# A minibinder on the surface of a DUF7793 protein

The binder covers a helical stretch of its target where nonpolar side chains lie among lysines, together with part of a nearby loop. The target is a DUF7793 domain-containing protein from a Flavobacteriales bacterium, and the binder has 63 residues. All structures and binding outcomes here come from computation, not measurement.

Target sequence: MNKSINNISLDHAEISLREDGIVEINTKSSSELGIEQCMENQKAYAQLLEAKRYPMIHIVGKYVTIDKKARKYAASEEALRFSVAEAYVITSLAHKILAKFYLKVDKPSVPTKFFSTKVAAENWLKEFL

Starting binder: MLKKIEKLKKLLEKDDREEAIKLLESMGLSEETAKEATKTIKEVIKEEGGLTNEEIFEFIKQI

This is the structural model for those sequences.
């Protein structure tokens, strides 16, 4: 089934289904992510996506933060129900520390990796197409 | 807050893990979170050759 919508604009993010089948989440700089933002992303996925799993690439803007509840939710089976793999493109050492902590502590339920460049993230995600 | 982060960096430099964990607990973190945070900060300092106080503080605010 084809959906007629391929891009959704939220206050904190632009979310799109790319022609190559990768879901791209561009999280806007200075966004503060809580459970509300997570739920908005889930609604966007439901509108954009068919009942299957997609490789997802997150382009994380400068100074983006996430609270504790949202961080734990992001790793859950429920939050990842549309995902076959998660790539995050991050820009700072603060993000890098959090990324390592997240992988060890929250243990996301699908393959998850962090990258410094979009190209590296895309090359890895091709393995899941 | 920046003075506490500078103290934390010095404690990690001296490999004084118990005092680093106690310092993080005094900042509101659980013991389990403080233990894993000290490991993670040390790993990144080693890999990157250092971290600023601001980078460490931004991380701590999110855990």
């Amino acid at each position: 089934m084809n959906k007629s919508i391929n891009n959704i604009s939220l206050d904190h993010a632009e979310i799109s289904l790319r022609e190559d089948g990768i879901v791209e989440i561009n999280t806007k700089s200075s966004s503060e992510l809580g459970i509300e933002q997570c739920m908005e992303n889930q609604k966007a996925y439901a509108q954009l996506l068919e009942a299957k799993r997609y490789p997802m690439i997150h382009i994380v803007g400068k100074y983006v933060t996430i609270d504790k509840k949202a961080r734990k939710y992001a790793a859950s089976e429920e939050a990842l129900r549309f995902s076959v793999a998660e790539a995050y493109v991050i820009t700072s050492l603060a993000h890098k520390i959090l990324a390592k902590f997240y992988l060890k502590v929250d243990k996301p339920s699908v393959p998850t990796k962090f990258f410094s460049t979009k190209v590296a993230a895309e090359n890895w995600l091709k393995e899941f197409l | 807050m920046l003075k506490k982060i500078e103290k934390l960096k010095k404690l990690l430099e001296k490999d004084d893990r118990e005092e680093a964990i106690k310092l993080l607990e005094s900042m509101g973190l659980s013991e389990e979170t403080a233990k894993e945070a000290t490991k993670t900060i040390k790993e990144v300092i080693k890999e990157e050759g250092g971290l600023t106080n601001e980078e460490i503080f931004e991380f701590i605010k999110q855990i």

Each variant is compared with the parent sequence, the best design up to that point. Swaps are always in the binder.

## The third and fourth helices

The binder's E47, in its third helix, forms a salt bridge with the target's K100. Is E47->P predicted to be deleterious to binding?

Result: Yes, severely. Proline makes no lasting contact, the binder's T40 leaves the target's K100 and F101, and its E43 loses a salt bridge to K104. Besides removing a charge, proline probably distorts the helix.

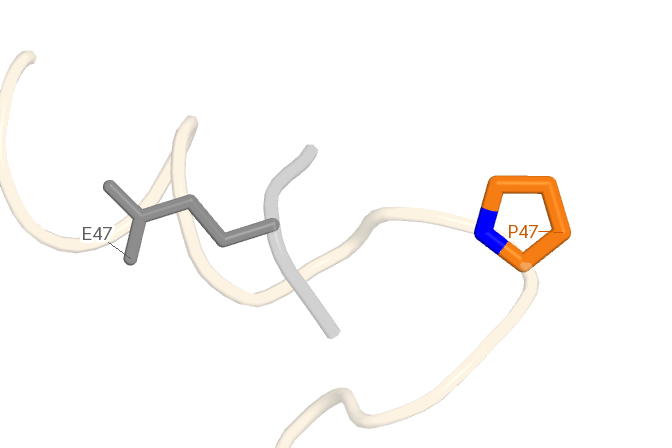
E47->P, with the old binder laid onto the new pose and no target residue near enough to draw; in close-ups the old side chain is gray, the new one orange and target residues blue. These views use one predicted model apiece and draw its polar contacts as dashes; a bond that most other predictions lack is treated as absent in the text.

E55, in the fourth helix, rests against the target's L93. Is the E55->D variant predicted to bind more tightly or more loosely than the parent sequence?

Result: Neither; it is predicted to bind about as well. Aspartate keeps the charge and still reaches L93, so the extra length seems unnecessary.

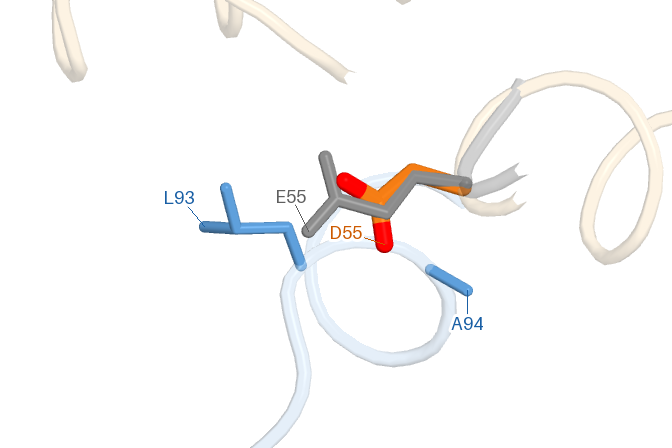
E55->D with the target's L93 and A94.

I41, in the third helix, only grazes the target's I97. Is weaker binding predicted for I41->M?

Result: No, comparable binding is predicted. Methionine grazes I97 too, trading one marginal nonpolar contact for another.

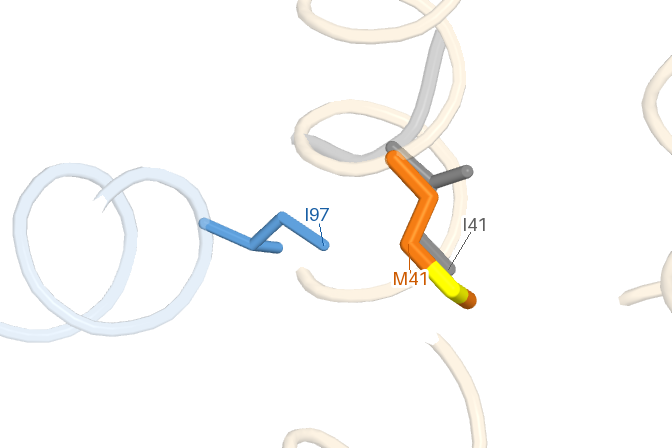
I41->M with the target's I97.

E58, in the fourth helix, brushes the target's T65 and A94, while I63, at the binder's tip, lies against F101. Is a variant with E58->M and I63->F expected to hold on more tightly?

Result: Seemingly not; its predicted grip loosens greatly. M58 only skims the target's Y63, T65 and A94. F63 touches R71 as well as F101, but the binder's Q62 loses the target's L98. The ring may crowd this corner, though either swap could be responsible.

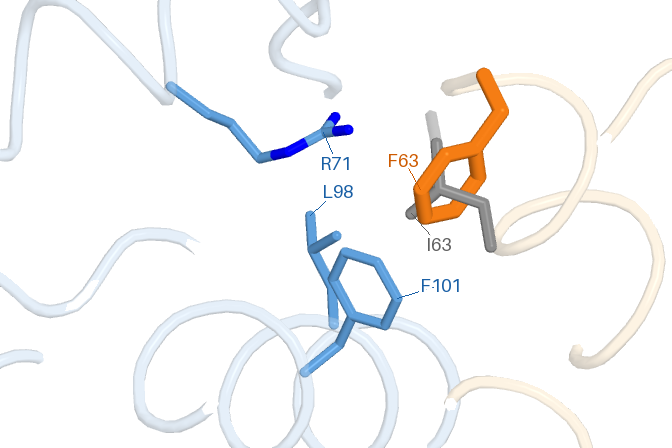
I63->F with the target's R71, L98 and F101.

V44, in the third helix, sits against the target's I97 and K100. Is V44->L deleterious?

Result: Yes, predicted binding weakens. Leucine meets the same two residues, and the binder's E58 settles against the target's A94. These contacts do not explain the loss; the space may simply suit a smaller side chain.

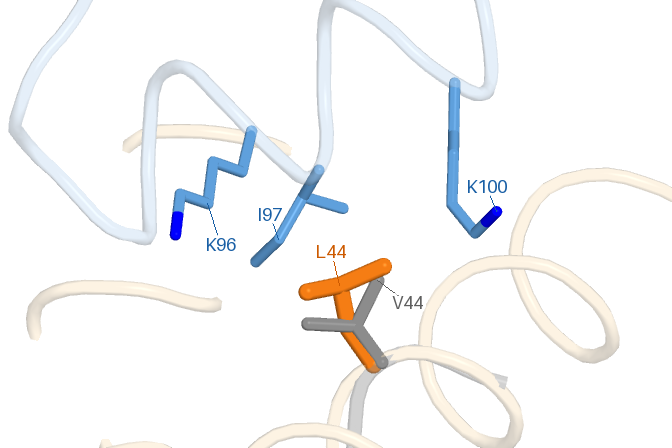
V44->L with the target's K96, I97 and K100.

T33, in the third helix, leans on the target's F101, and the loop residue G50 just reaches L93. Do T33->L and G50->I together tighten or loosen modelled binding?

Result: They loosen it, by prediction. L33 only brushes F101 and V105, and I50 remains marginal at L93. Reduced packing or the loss of a flexible loop glycine could each be the cause.

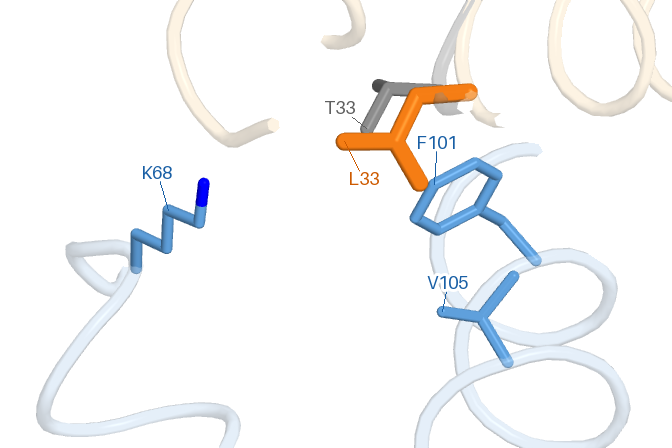
T33->L with the target's K68, F101 and V105.

## The surface around the target's F101

The binder's F59, in the fourth helix, nestles against the target's I97, L98 and F101. Is the F59->L variant expected to bind less well?

Result: Yes, much weaker binding is predicted. Leucine keeps I97 and L98 but misses F101. The binder's T40 also loses F101, and its E55 loses L93. The aromatic ring apparently spans this patch in a way leucine cannot.

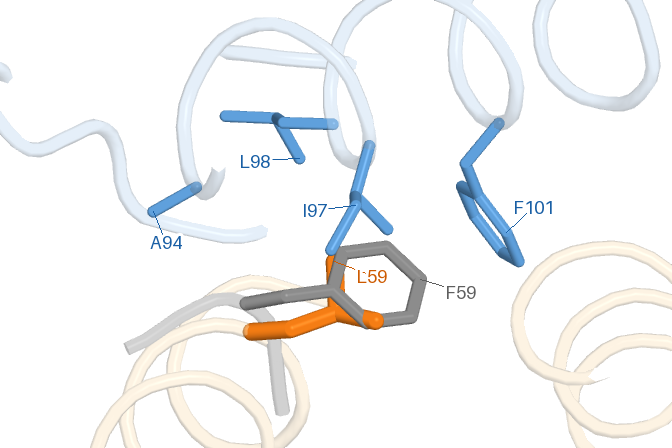
F59->L with the target's A94, I97, L98 and F101.

Does F59->K, replacing that same ring against I97, L98 and F101, give a firmer predicted hold?

Result: Seemingly not; the predicted hold is far weaker. The variant cannot be placed reliably on the target, so its contacts are unknown. Burying a charge among nonpolar side chains is probably costly.

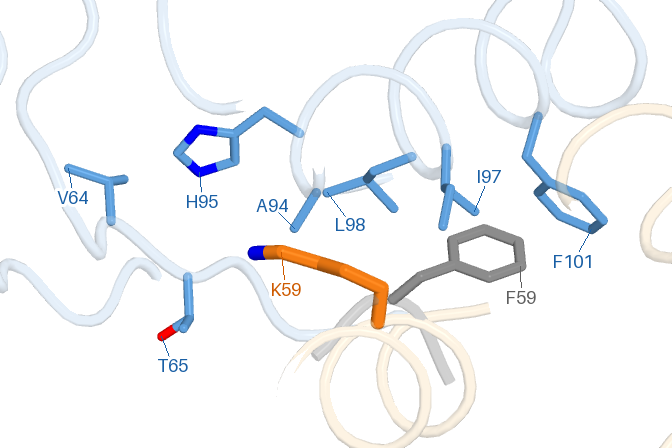
F59->K with the target's V64, T65, A94, H95, I97, L98 and F101.

The binder's I63 also lies against the target's F101. Is I63->R deleterious?

Result: Yes, strongly so in the prediction, which yields no trustworthy bound arrangement. Arginine plausibly suits neither the nonpolar F101 nor the positive charge of the target's nearby R71.

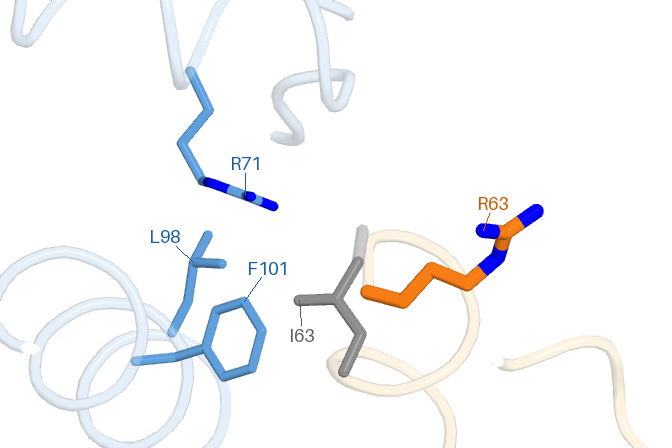
I63->R with the target's R71, L98 and F101.

With I63->L at that same contact with F101, is predicted binding tighter or looser?

Result: Neither; computed binding is about the same. Leucine keeps the contact, suggesting that a nonpolar side chain of moderate size matters more than its branching.

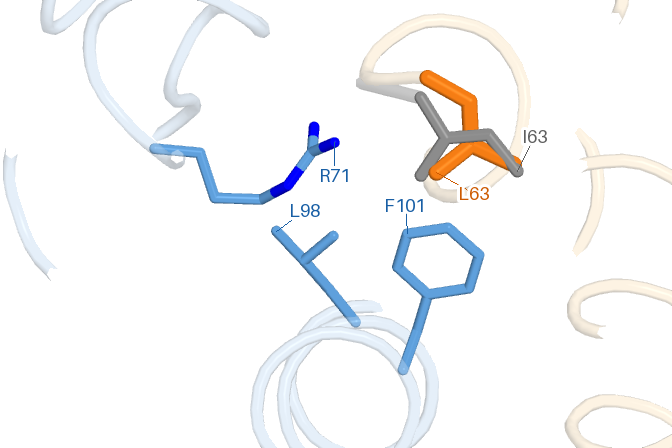
I63->L with the target's R71, L98 and F101.

## The polar edges

The binder's E47 pairs with the target's K100, while E48 pairs with K96 and touches L93. Is weaker binding predicted for E47->A with E48->K?

Result: Yes, far weaker binding is predicted. A47 has no stable contact, and K48 still touches L93 but puts a positive charge beside K96. Two lost salt bridges and a new repulsion offer a likely explanation, though each swap's share is unknown.

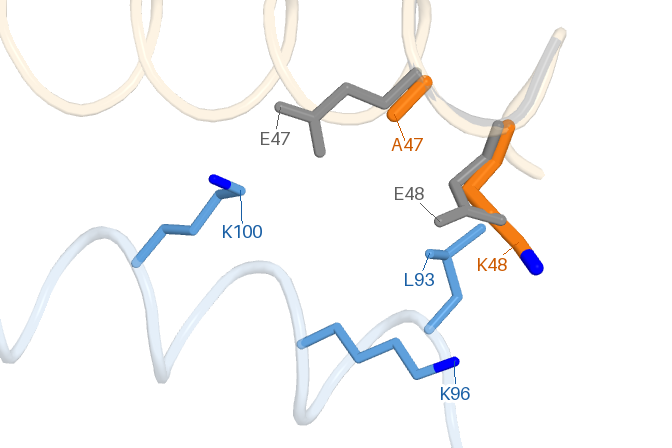
E47->A and E48->K with the target's L93, K96 and K100.

L23, in the second helix, has no lasting target contact. Q62, in the fourth, touches the target's T65 and L98 and hydrogen-bonds to the backbone of I66, while its own backbone bonds to R71. Is a variant with L23->V and Q62->M expected to hold on more tightly?

Result: Seemingly yes; predicted binding improves, and this becomes the parent sequence. M62 gives up the hydrogen bond to I66 and packs against that residue instead, keeping T65, L98 and the backbone bond to R71. V23 stays clear of the target. Added nonpolar packing is a plausible reason, but neither swap is tested alone.

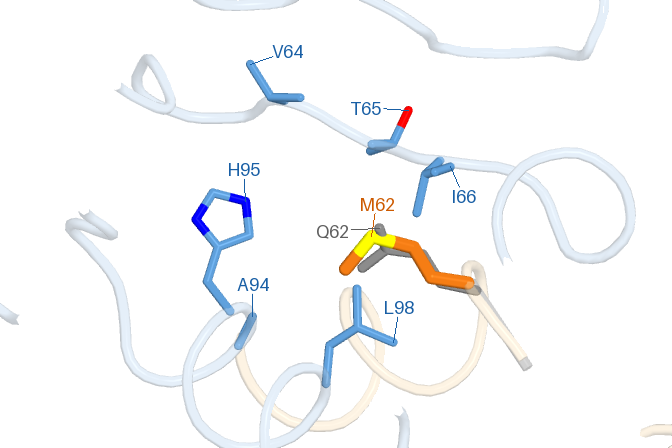
Q62->M with the target's V64, T65, I66, A94, H95 and L98.

## The middle of the third helix

The binder's T40 contacts the target's I97, K100 and F101. Is T40->Q deleterious?

Result: No, it is predicted to be neutral. Glutamine keeps K100 and F101 but loses I97, while the binder's E43 gains a salt bridge to K100. The changes may offset each other.

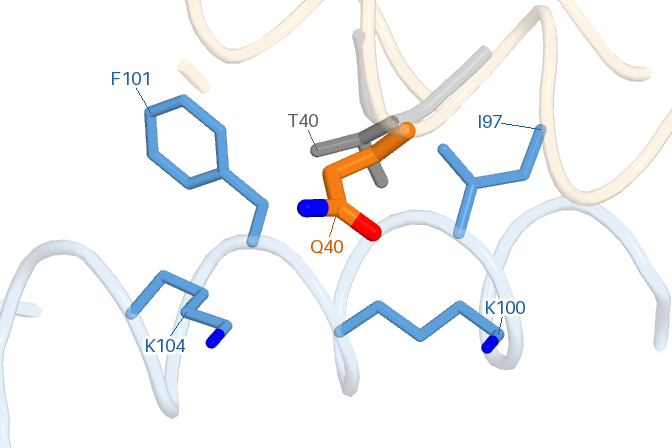
T40->Q with the target's I97, K100, F101 and K104.

With T40->A, at the same spot against I97, K100 and F101, is the variant predicted to bind more tightly or more loosely?

Result: More tightly, as modelled, and it becomes the parent sequence. A40 touches only F101, but the binder's A37 now reaches F101 too, and E43 both lies against K100 and pairs with it. Glutamine gains that salt bridge without benefit, so the advantage more likely comes from a small, helix-favoring residue letting its neighbors settle closer.

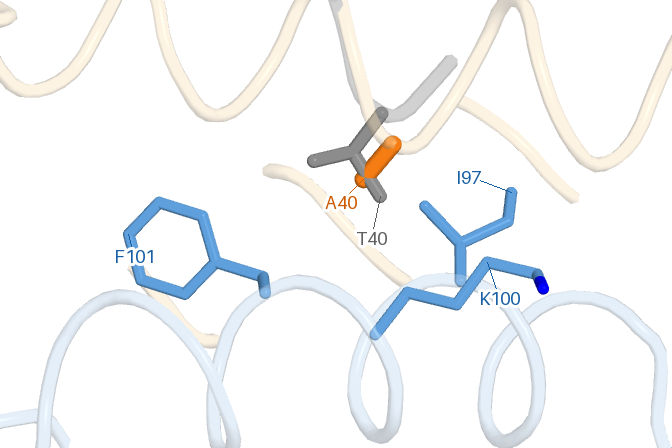
T40->A with the target's I97, K100 and F101.

## Across the binding face

K39, in the third helix, grazes the target's K104, and F59 still covers I97, L98 and F101. Is a variant with K39->Q and F59->L expected to bind less well?

Result: Yes, much weaker binding is predicted. Q39 has no steady partner, and L59 again misses F101. New contacts from the binder's E36 to K104 and I41 to I97 do not compensate. Given its earlier effect alone, F59->L is the likely cause.

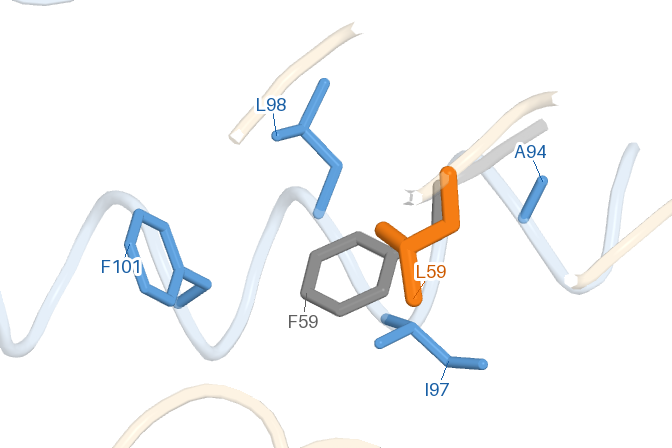
F59->L with the target's A94, I97, L98 and F101.

The loop residue L51 rests on the target's L93 and I97, and I63 on F101. Is a variant with L51->G and I63->V predicted to hold on more tightly?

Result: Seemingly not; its predicted grip stays similar. G51 hardly reaches L93, while V63 keeps F101. The binder's I41, V44 and E48 gain packing against the target's I97, L93 and K96 respectively, perhaps making up for the missing leucine.

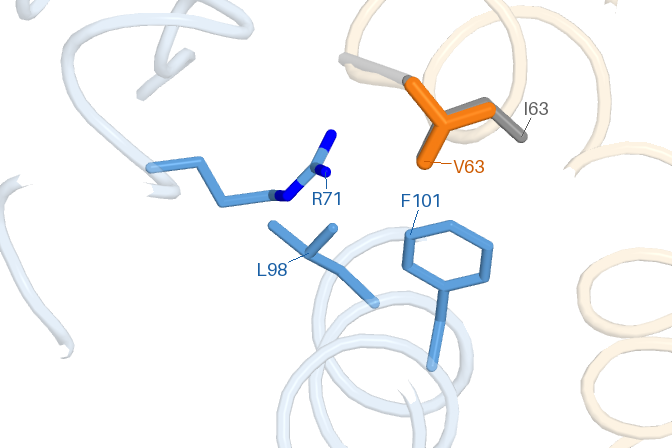
I63->V with the target's R71, L98 and F101.

In the third helix, E36 touches the target's F101 and V105, and V44 touches K96, I97 and K100. Is E36->L with V44->Y deleterious?

Result: Yes, the predicted loss is large. L36 keeps the same partners and Y44 adds L93, but the binder's E43 loses its salt bridge to K100, and E48 loses both L93 and its bridge to K96. Tyrosine may push these neighbors aside, consistent with leucine's poorer showing here, although E36->L may contribute.

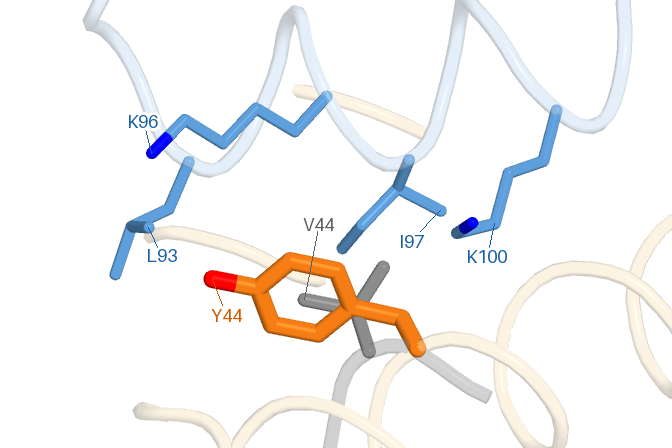
V44->Y with the target's L93, K96, I97 and K100.

## What this target wants

The best design carries L23->V, T40->A and Q62->M. It is predicted to bind better than the starting binder, and its interface is modelled with confidence.

Final binder: MLKKIEKLKKLLEKDDREEAIKVLESMGLSEETAKEATKAIKEVIKEEGGLTNEEIFEFIKMI

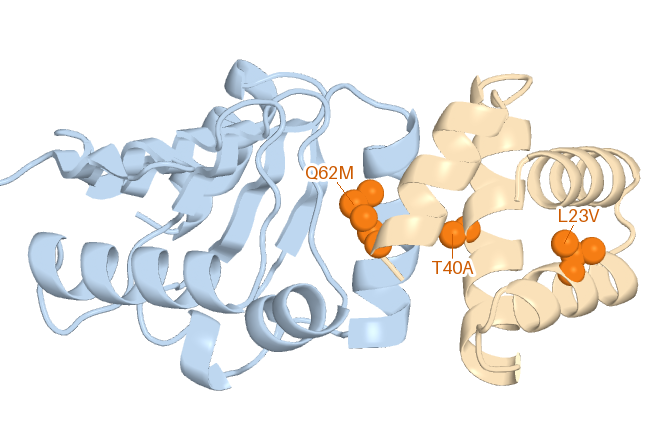
The final complex, with the target pale blue, the binder pale orange and side chains that differ from the start as orange spheres.

The predictions favor nonpolar cover for the target's I97, L98 and F101, centered on phenylalanine at binder position 59. Position 63 suits a moderate aliphatic side chain: isoleucine, leucine or, in a paired swap, valine. Methionine at 62, against the target's T65, I66 and L98, is favored in combination with V23.

Along the third helix, they favor compact residues, alanine at 40 and valine at 44, with glutamates at 43, 47 and 48 meeting the target's K96 and K100. Binder positions 41 and 55 tolerate conservative swaps.

The predictions argue against leucine or lysine at 59, arginine at 63, proline at 47, more bulk at 44, and stripping the negative charge from 47 and 48 together. Extra hydrophobic bulk is no general remedy: this surface appears to prefer a close fit with its lysines paired.